The surface this antibody Fv covered on FtsN, a cell division protein from Enterobacterales, was mainly one face of a helix, together with the end of a second helix and the loop after it. It offered a mix of small, polar and aromatic side chains. The structures and binding effects described here all came from computer prediction, so they are plausible estimates and not measurements.

Target sequence: MQPKPQETAKAKPAEKASSQRWMVQCGSFKGTDQAESVRAGLAFEGFESRITTGGGWNRVVIGPYKDRASADSTLKRLRSSGHSSCIPLSVGG

Starting Fv: VH: QVQLKESGPGLVAPSQSLSITCTVSGFSLTKKGVNWVRQPPGKGLEWLGMIRRDGTEAYNSALKSRLSISKDNSKSQVFLKMNSLHTDDTARYYCARTIMLFLGYWGQGTTLTVSS VL: DIQMTQSPASLSASVGETVTITCRASGNVKNNVAWYQQKQGKSPQLLVYYASILLDGVPSRFSGSGSGTQYSLKINSLQPEDFGSYYCQHGNAFYSTFGGGTKLEIK

Structure prediction before any mutation:
């Protein structure tokens, strides 16, 4: 019985785990080559990312993170490295 | 605040060796790589090489036989060594820290003159 | 290794004009291109990376574009502080190479 944070307890009683997840998006590009090159540059800096495609855009994303604070921590590391074009996104289940 | 500062001998005779030190602050050499670039008087920029955060190196293929880059992570220093100097090696020498493979932070540079 | 051919080598323009500087790569560089500004007597400063991403703090009158082997830096509505030299660069995990530079002078 159960792992989860329930008993744990936490928060609201009928616990459904929050389905909200967070990502850090480091660009949205029409060109696949540009998105791949940005992903490779992030990997060079120690950030593992992937490319998601939809609506004609190629988005470079890092995550998922369980909460906004974890995504914000990654954003802070990116900005202190000098790359400040990334934004936080919440994504739902 | 990221800073880089080059320090070198200023004047060196031909056939001798150059040693320039880049002292960095505001970041760790275990987390970011450093590149070396030179610029002869009145001319353009020439990439010389880099040392990556893991200590591996890469060099300009035309100069590779004469170049060596090393670092001391604990002293926050990167070293450029160039052997067999000629007068064509007269230039301003820069070290620069990367932002995602590109050179986002530059030192002020130090001038090397190679002359008899 | 990739070579970057930058043109023009020099350019005269007036404040308020729009200028474009180009670089041709000797092979497909997949947007691994940056642009630098160097004012007289100063170190270079990064303006654009990955062909079109402006570094934070760079004025929006600067824009980069291109793909494959052809890349451009455009400066709209030139300001007095924009005069100086500009360099393109291809860089990857293994090496880097600069274009020959463009000197932008006031007309």
């Amino acid at each position: 019985m159960q792992p989860k944070p329930q008993e744990t307890a936490k928060a609201k009683p009928a616990e459904k785990a929050s389905s909200q997840r967070w990502m850090v998006q480091c660009g949205s590009f029409k060109g696949t080559d540009q998105a791949e090159s940005v992903r490779a540059g992030l990997a060079f800096e120690g950030f593992e990312s992937r490319i998601t495609t939809g609506g004609g855009w190629n988005r470079v994303v890092i995550g998922p993170y369980k909460d906004r604070a974890s995504a914000d921590s990654t954003l802070k590391r990116l900005r202190s490295s000098g790359h400040s074009s990334c934004i936080p996104l919440s994504v739902g289940g | 605040q990221v800073q880089l500062k080059e320090s070198g001998p200023g004047l060196v005779a031909p056939s001798q060796s150059l040693s320039i030190t880049c002292t960095v602050s505001g970041f760790s050499l275990t987390k970011k790589g450093v590149n070396w670039v030179r610029q002869p008087p009145g001319k353009g920029l020439e990439w010389l090489g880099m040392i990556r955060r893991d200590g591996t190196e890469a060099y300009n293929s035309a100069l590779k036989s004469r170049l060596s880059i090393s670092k001391d992570n604990s002293k926050s220093q990167v070293f450029l060594k160039m052997n067999s100097l000629h007068t064509d090696d007269t230039a301003r020498y820069y070290c620069a820290r990367t932002i995602m493979l590109f050179l986002g932070y530059w030192g002020q540079g130090t001038t090397l003159t190679v002359s008899s | 290794d990739i070579q970057m051919t930058q043109s023009p080598a020099s350019l005269s323009a007036s404040v308020g004009e729009t200028v474009t500087i180009t670089c041709r790569a000797s092979g497909n560089v997949k947007n691994n291109v940056a642009w630098y500004q160097q004012k007289q007597g100063k170190s270079p400063q990064l303006l654009v990376y990955y062909a079109s991403i402006l570094l934070d703090g760079v004025p929006s009158r600067f824009s980069g574009s291109g793909s494959g082997t052809q890349y451009s830096l455009k400066i709209n509505s030139l300001q007095p502080e924009d005069f100086g030299s500009y360099y393109c660069q291809h860089g990857n995990a293994f090496y880097s190479t600069f274009g020959g530079g463009t000197k932008l002078e006031i007309k």

Numbering is sequential along each chain, with no antibody scheme applied. Binder residues carry VH or VL, and all others belong to FtsN. Each variant was built on the best design up to that point, called the parent, and compared with it.

The first variant changed VH leucine 101 to tyrosine and VL aspartate 56 to threonine, and predicted binding was far weaker. VH Leu101, in CDR-H3, had rested against Gly41 and Phe44, while VL Asp56 only grazed Ser84. The variant could not be placed reliably on the target. A polar hydroxyl may have suited that nonpolar patch poorly, though the two substitutions were not tested separately.

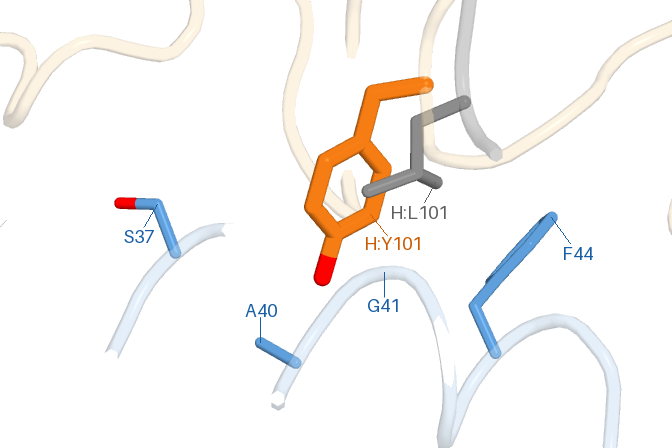
VH leucine 101 to tyrosine, overlaid on the parent's pose near Gly41 and Phe44, with the old side chain gray, the new one orange and target residues blue. Each close-up shows one of several predicted models, with close polar atoms joined by dashes; only those that persist from model to model count as bonds in the text.

Changing VH methionine 100 to tyrosine, VL asparagine 31 to glutamate and VL tyrosine 50 to lysine sharply decreased predicted affinity. VH Met100 had lain against Gly41, Leu42, Glu45 and His83, VL Asn31 against Gln34, and VL Tyr50 across Ser37 and Val38. No trustworthy complex emerged. A rigid ring and two new charges arrived along the helix together, and any of them could have been responsible.

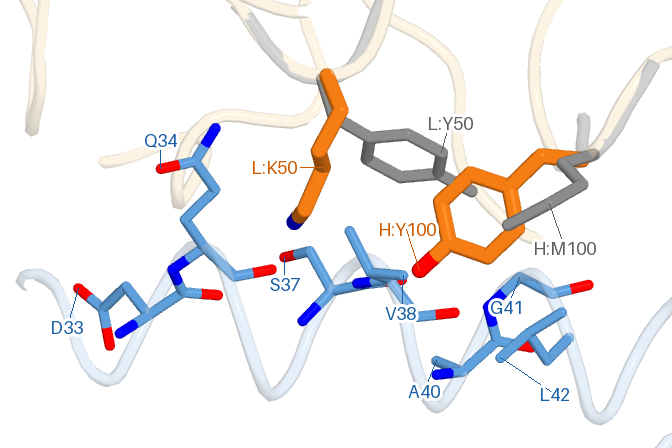
VH methionine 100 to tyrosine and VL tyrosine 50 to lysine, overlaid on the parent's pose beside Ser37, Val38, Gly41 and Leu42.

VH arginine 53 to proline with VL asparagine 28 to glutamine was far inferior by the score. VH Arg53 had hydrogen-bonded to the backbone of Glu45, whereas VL Asn28 hardly reached Asp33. The model found no dependable binding mode. Proline could not donate that bond and may also have distorted CDR-H2.

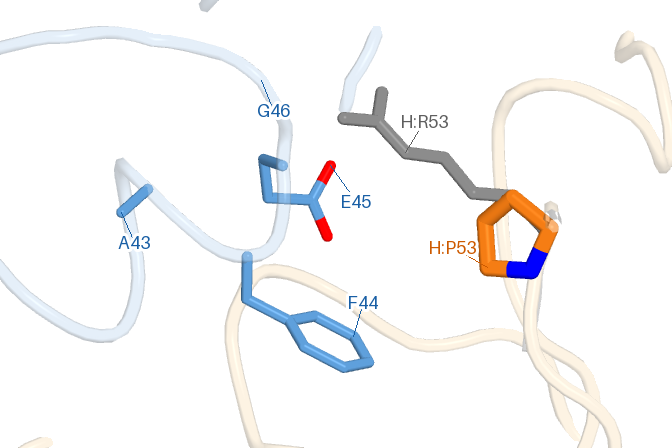
VH arginine 53 to proline, overlaid on the parent's pose near Phe44, Glu45 and Gly46.

VH methionine 100 to threonine plus VL aspartate 56 to histidine was predicted to weaken binding greatly, and the pose was again uncertain. Since VL Asp56 was peripheral, suspicion fell on VH position 100. Besides its side-chain packing, it had made a backbone hydrogen bond to Glu45, which a residue branched so near the main chain might have disturbed.

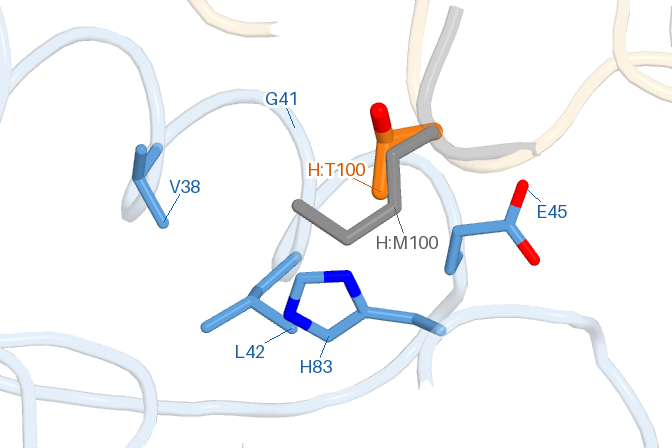
VH methionine 100 to threonine, overlaid on the parent's pose among Gly41, Leu42, Glu45 and His83.

With VL asparagine 28 to phenylalanine, VL tyrosine 50 to serine and VL leucine 55 to phenylalanine, predicted affinity decreased. VL Ser50 kept the backbone hydrogen bond to Gln34 and added a bond to Ser37, but gave up the ring's packing on Ser37 and Val38. Neither phenylalanine found a substantial contact. Elsewhere, VL Lys30 lost its backbone bond to Ser37, and the contacts gained, including VH Lys32 bonding to Ser81, apparently did not compensate.

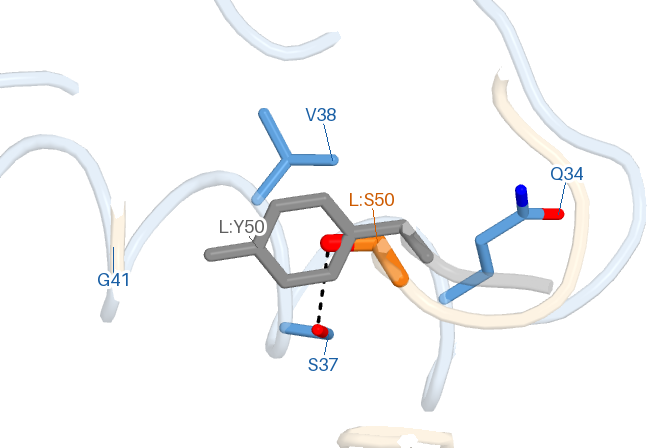
VL tyrosine 50 to serine beside Gln34, Ser37 and Val38.

The next variant combined VL asparagine 31 to histidine, VL tyrosine 50 to threonine and VL aspartate 56 to leucine, and its predicted binding was weaker. VL His31 still met Gln34 and VL Leu56 stayed marginal. VL Thr50 packed against Ser37 and Val38 but lacked the backbone bond to Gln34. The VL Lys30 bond to Ser37 and some CDR-H3 packing also disappeared, suggesting that the Fv sat less snugly.

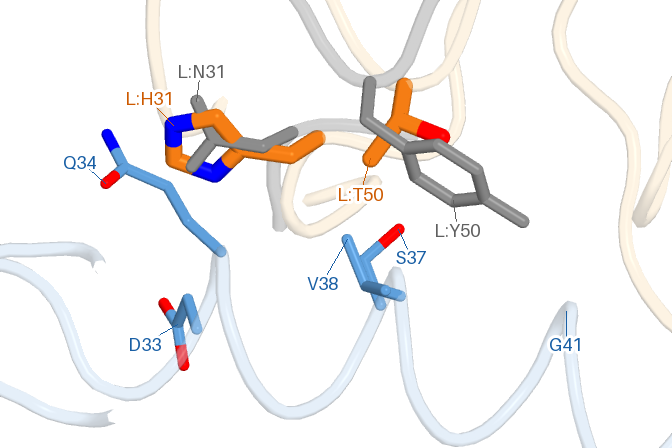
VL tyrosine 50 to threonine and VL asparagine 31 to histidine near Gln34, Ser37 and Val38.

Predicted affinity fell steeply with VH isoleucine 99 to phenylalanine, VH leucine 101 to tyrosine and VL asparagine 32 to serine. VH Ile99 had packed against Gly82 and His83, and VL Asn32 had hydrogen-bonded to Ser37. Without a reliable pose the cause remained open, although tyrosine at VH position 101 was shared with an earlier loss. The starting design was still the parent.

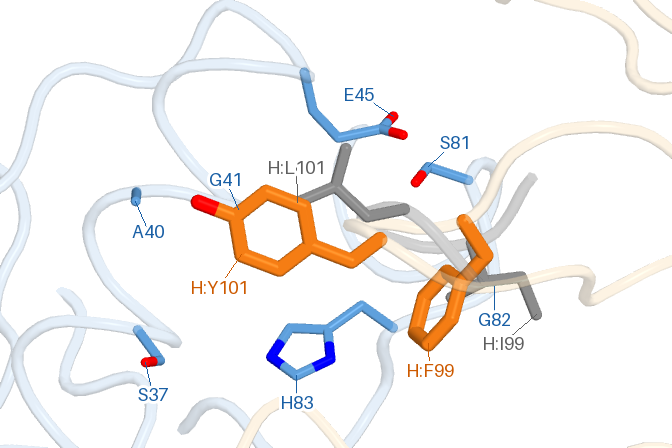
VH isoleucine 99 to phenylalanine and VH leucine 101 to tyrosine, overlaid on the parent's pose near Ala40, Gly41, Gly82 and His83.

VH methionine 100 to glycine with VH leucine 101 to phenylalanine was predicted to strengthen binding. VH Gly100 shed all the methionine's packing yet kept the backbone bond to Glu45. VH Phe101 covered Ala40 as well as Gly41 and Phe44, a sensible match between a flat ring and a helix face with little side-chain bulk. VH Lys32 gained a hydrogen bond to Ser81, while VL Tyr49 lost contact with His83. Glycine may have let the loop settle around the larger ring, but the credit belonged to the pair. This variant became the parent.

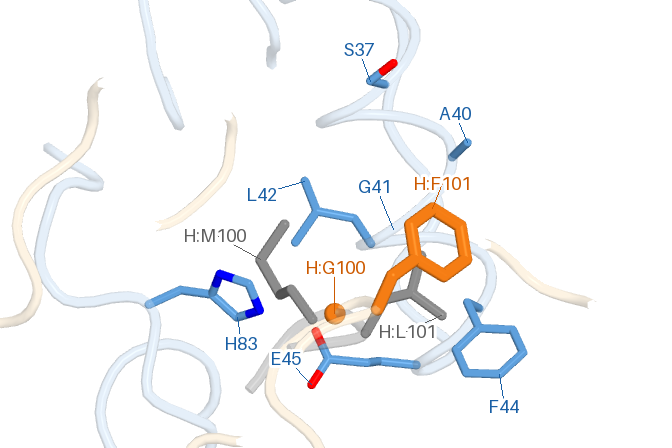
VH methionine 100 to glycine and VH leucine 101 to phenylalanine against Ala40, Gly41, Phe44 and Glu45.

VH arginine 52 to valine, VL lysine 30 to glutamine and VL asparagine 32 to threonine together made predicted binding much weaker. VH Val52 still touched Phe44, and VL Gln30 preserved the contacts with Asp33 and Ser37. VL Thr32, however, merely packed against Ser37 where asparagine had hydrogen-bonded. That change, and the removal of positive charge near Asp33, may have contributed, but the contacts did not fully explain so large a drop.

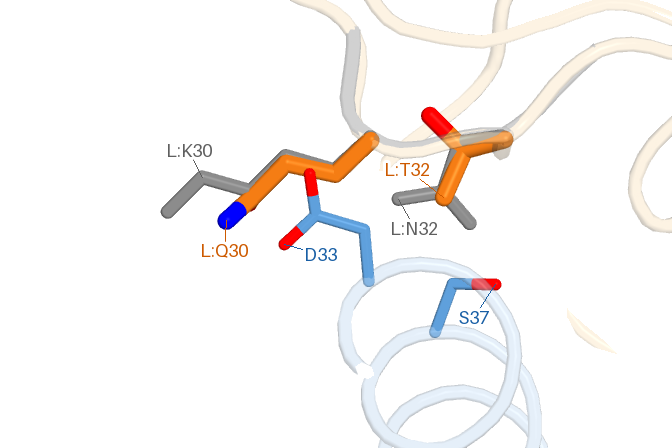
VL lysine 30 to glutamine and VL asparagine 32 to threonine near Asp33 and Ser37, with the parent overlaid on the variant's pose.

VH lysine 32 to histidine with VH isoleucine 99 to leucine left predicted affinity essentially unchanged. In CDR-H1, histidine replaced the salt bridge to Glu45 with a hydrogen bond and stayed against Ser81, though no longer bonded to it. VH Leu99 covered Gly82 and His83 as its isomer had. Both seemed adequate stand-ins, and neither was carried forward.

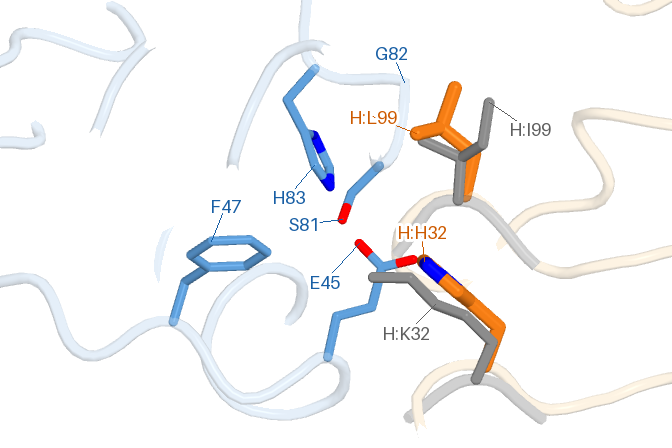
VH isoleucine 99 to leucine and VH lysine 32 to histidine near Glu45, Ser81, Gly82 and His83.

A variant carrying VH lysine 31 to arginine, VH glycine 100 to lysine and VL asparagine 31 to leucine was greatly inferior by the score. It had no credible pose. VH Lys31 had only brushed Glu45, so the likelier problems were a long, charged side chain introduced near Gly41 and His83, or a hydrophobic one beside polar Gln34.

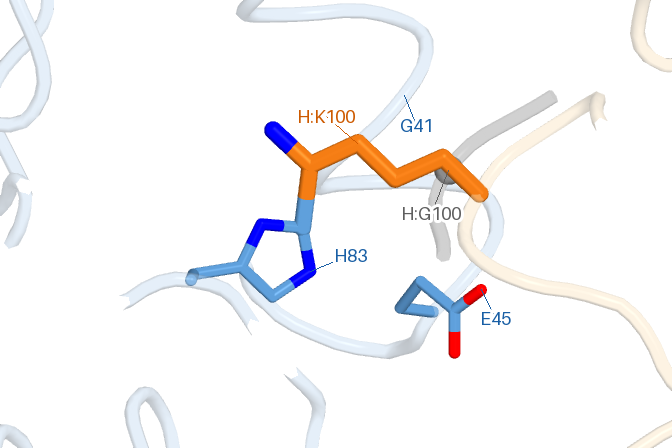
VH glycine 100 to lysine near Gly41, Glu45 and His83.

Predicted affinity increased with VH glycine 104 to leucine, VL asparagine 31 to serine and VL serine 52 to asparagine. VH Leu104 lightly touched Ser81 and Gly82, where glycine had made no lasting contact. VL Ser31 still packed against Gln34, and VL Asn52 retained the hydrogen bond to it. Such similar contacts offered little explanation, although leucine might have steadied the base of CDR-H3. All three substitutions passed into the new parent.

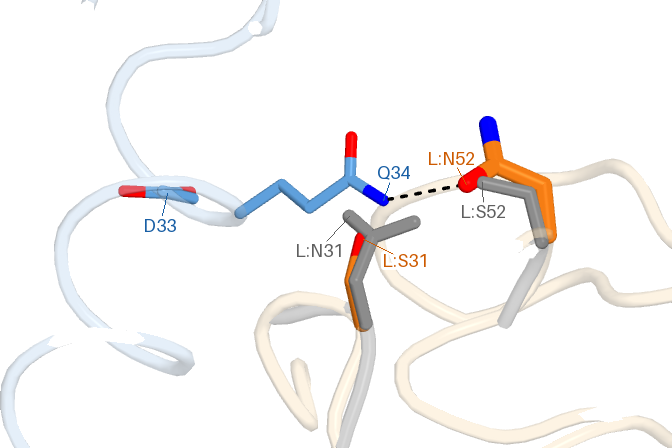
VL asparagine 31 to serine and VL serine 52 to asparagine beside Asp33 and Gln34.

VH isoleucine 99 to asparagine and VL isoleucine 53 to proline were predicted to weaken binding severely. VH Asn99 hydrogen-bonded to the Ser81 backbone but no longer packed against Gly82 and His83. VL Pro53 only skimmed Phe29, on which isoleucine had rested, and VH Arg97 lost its packing on Ser81. The new bond was presumably poor payment for the lost nonpolar contact.

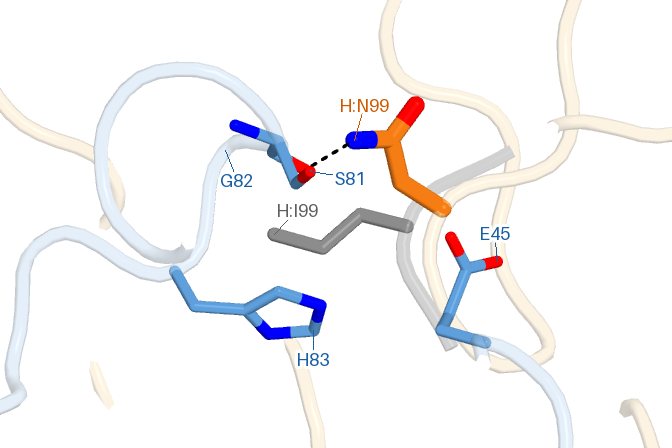
VH isoleucine 99 to asparagine near Ser81, Gly82 and His83.

Combining VH lysine 31 to aspartate, VH lysine 32 to histidine and VH isoleucine 99 to leucine made no real difference by the score. VH Asp31 stayed at the fringe of Glu45, and VH Leu99 again preserved the packing. This time VH His32 bonded to Ser81 and not Glu45, further suggesting that the salt bridge was dispensable. The parent was retained.

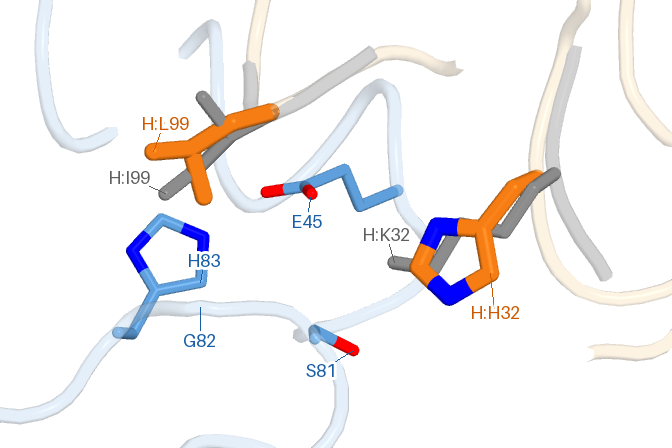
VH isoleucine 99 to leucine and VH lysine 32 to histidine beside Glu45, Ser81 and His83.

Predicted binding stayed about level after VH arginine 53 to alanine, VL serine 31 to threonine and VL alanine 93 to glycine. In this parent, VH Arg53 had bonded to the Phe44 backbone and packed against Glu45, and alanine did neither. VL Thr31 kept the Gln34 contact, while VL Gly93 scarcely reached Phe44. These substitutions were not kept, but they implied that the earlier loss with proline at VH position 53 involved more than a missing arginine.

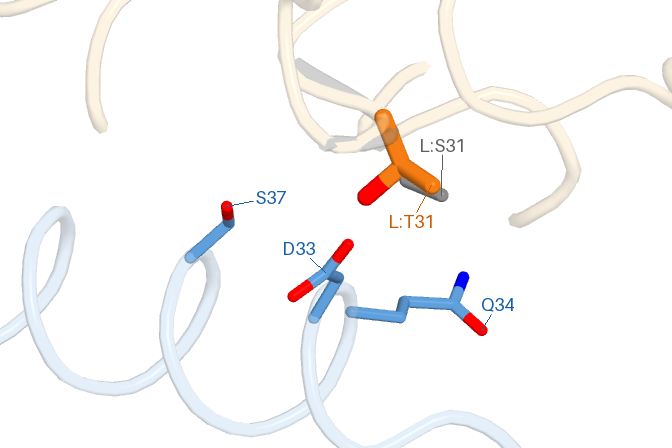
VL serine 31 to threonine near Asp33, Gln34 and Ser37.

VH arginine 97 to aspartate with VL asparagine 32 to glutamine had little effect on predicted affinity. VH Asp97 abandoned the arginine's contacts with Ser81. VH Lys32 switched to the Ser81 backbone and lost its salt bridge, perhaps filling the vacated role. VL Gln32 kept the hydrogen bond to Ser37 and added packing, as a longer amide could. The parent stood.

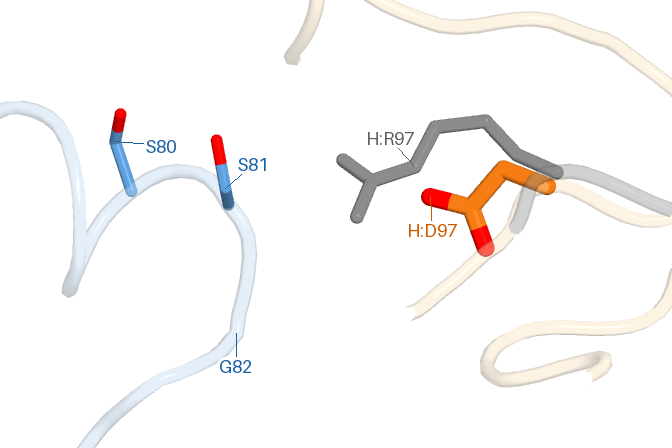
VH arginine 97 to aspartate near Ser80, Ser81 and Gly82.

VH arginine 97 to proline, VH phenylalanine 101 to tyrosine and VL tyrosine 50 to phenylalanine gave far weaker predicted binding. No convincing complex was obtained. Proline may have bent the base of CDR-H3, and a hydroxyl was again added to the residue facing Gly41 and Phe44. VL position 50 kept its ring but lost its hydroxyl, with an effect that could not be separated from the others.

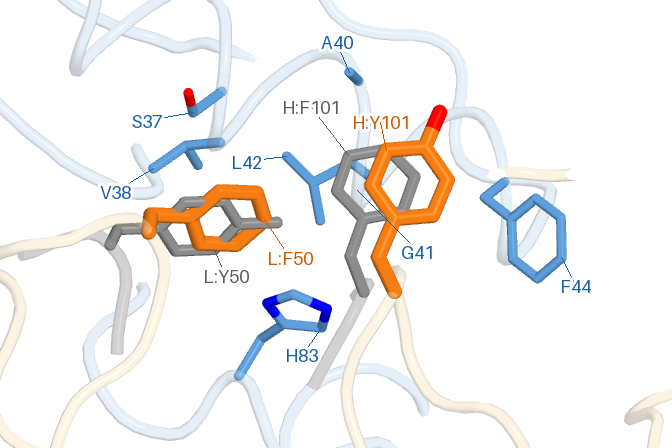
VL tyrosine 50 to phenylalanine and VH phenylalanine 101 to tyrosine near Ser37, Val38, Gly41 and Phe44.

The best design overall carried VH methionine 100 to glycine, VH leucine 101 to phenylalanine, VH glycine 104 to leucine, VL asparagine 31 to serine and VL serine 52 to asparagine. It was far superior to the start by the score, with a confidently modelled interface.

Final Fv: VH: QVQLKESGPGLVAPSQSLSITCTVSGFSLTKKGVNWVRQPPGKGLEWLGMIRRDGTEAYNSALKSRLSISKDNSKSQVFLKMNSLHTDDTARYYCARTIGFFLLYWGQGTTLTVSS VL: DIQMTQSPASLSASVGETVTITCRASGNVKSNVAWYQQKQGKSPQLLVYYANILLDGVPSRFSGSGSGTQYSLKINSLQPEDFGSYYCQHGNAFYSTFGGGTKLEIK

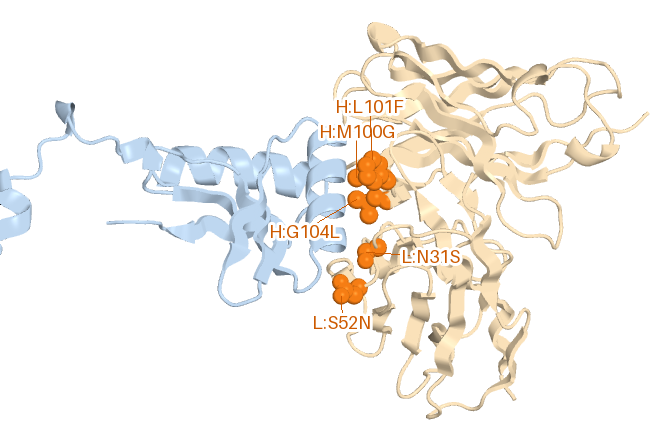
The whole final complex, with FtsN pale blue, the Fv pale orange and side chains that differ from the start as orange spheres.

For this surface, the predictions favored phenylalanine at VH position 101 over Ala40, Gly41 and Phe44, paired with glycine at VH position 100 bonding through its backbone to Glu45. They also favored isoleucine or leucine at VH position 99 against Gly82 and His83, with leucine nearby at VH position 104. Along the rest of the helix, they preferred VL Tyr50 across Ser37 and Val38, an amide at VL position 32 bonding to Ser37, and small polar residues at VL positions 31 and 52 beside Gln34. VL Ile53 on Phe29 completed that side. The charged side chains of VH Lys32, VH Arg53 and VH Arg97 appeared replaceable.

The substitutions to avoid, judging by the predictions, were tyrosine at VH position 101, tyrosine, threonine or lysine at VH position 100, replacements for VL Tyr50, and prolines at the contact positions tried. Each was tested only alongside other changes, so these cautions remain inferences.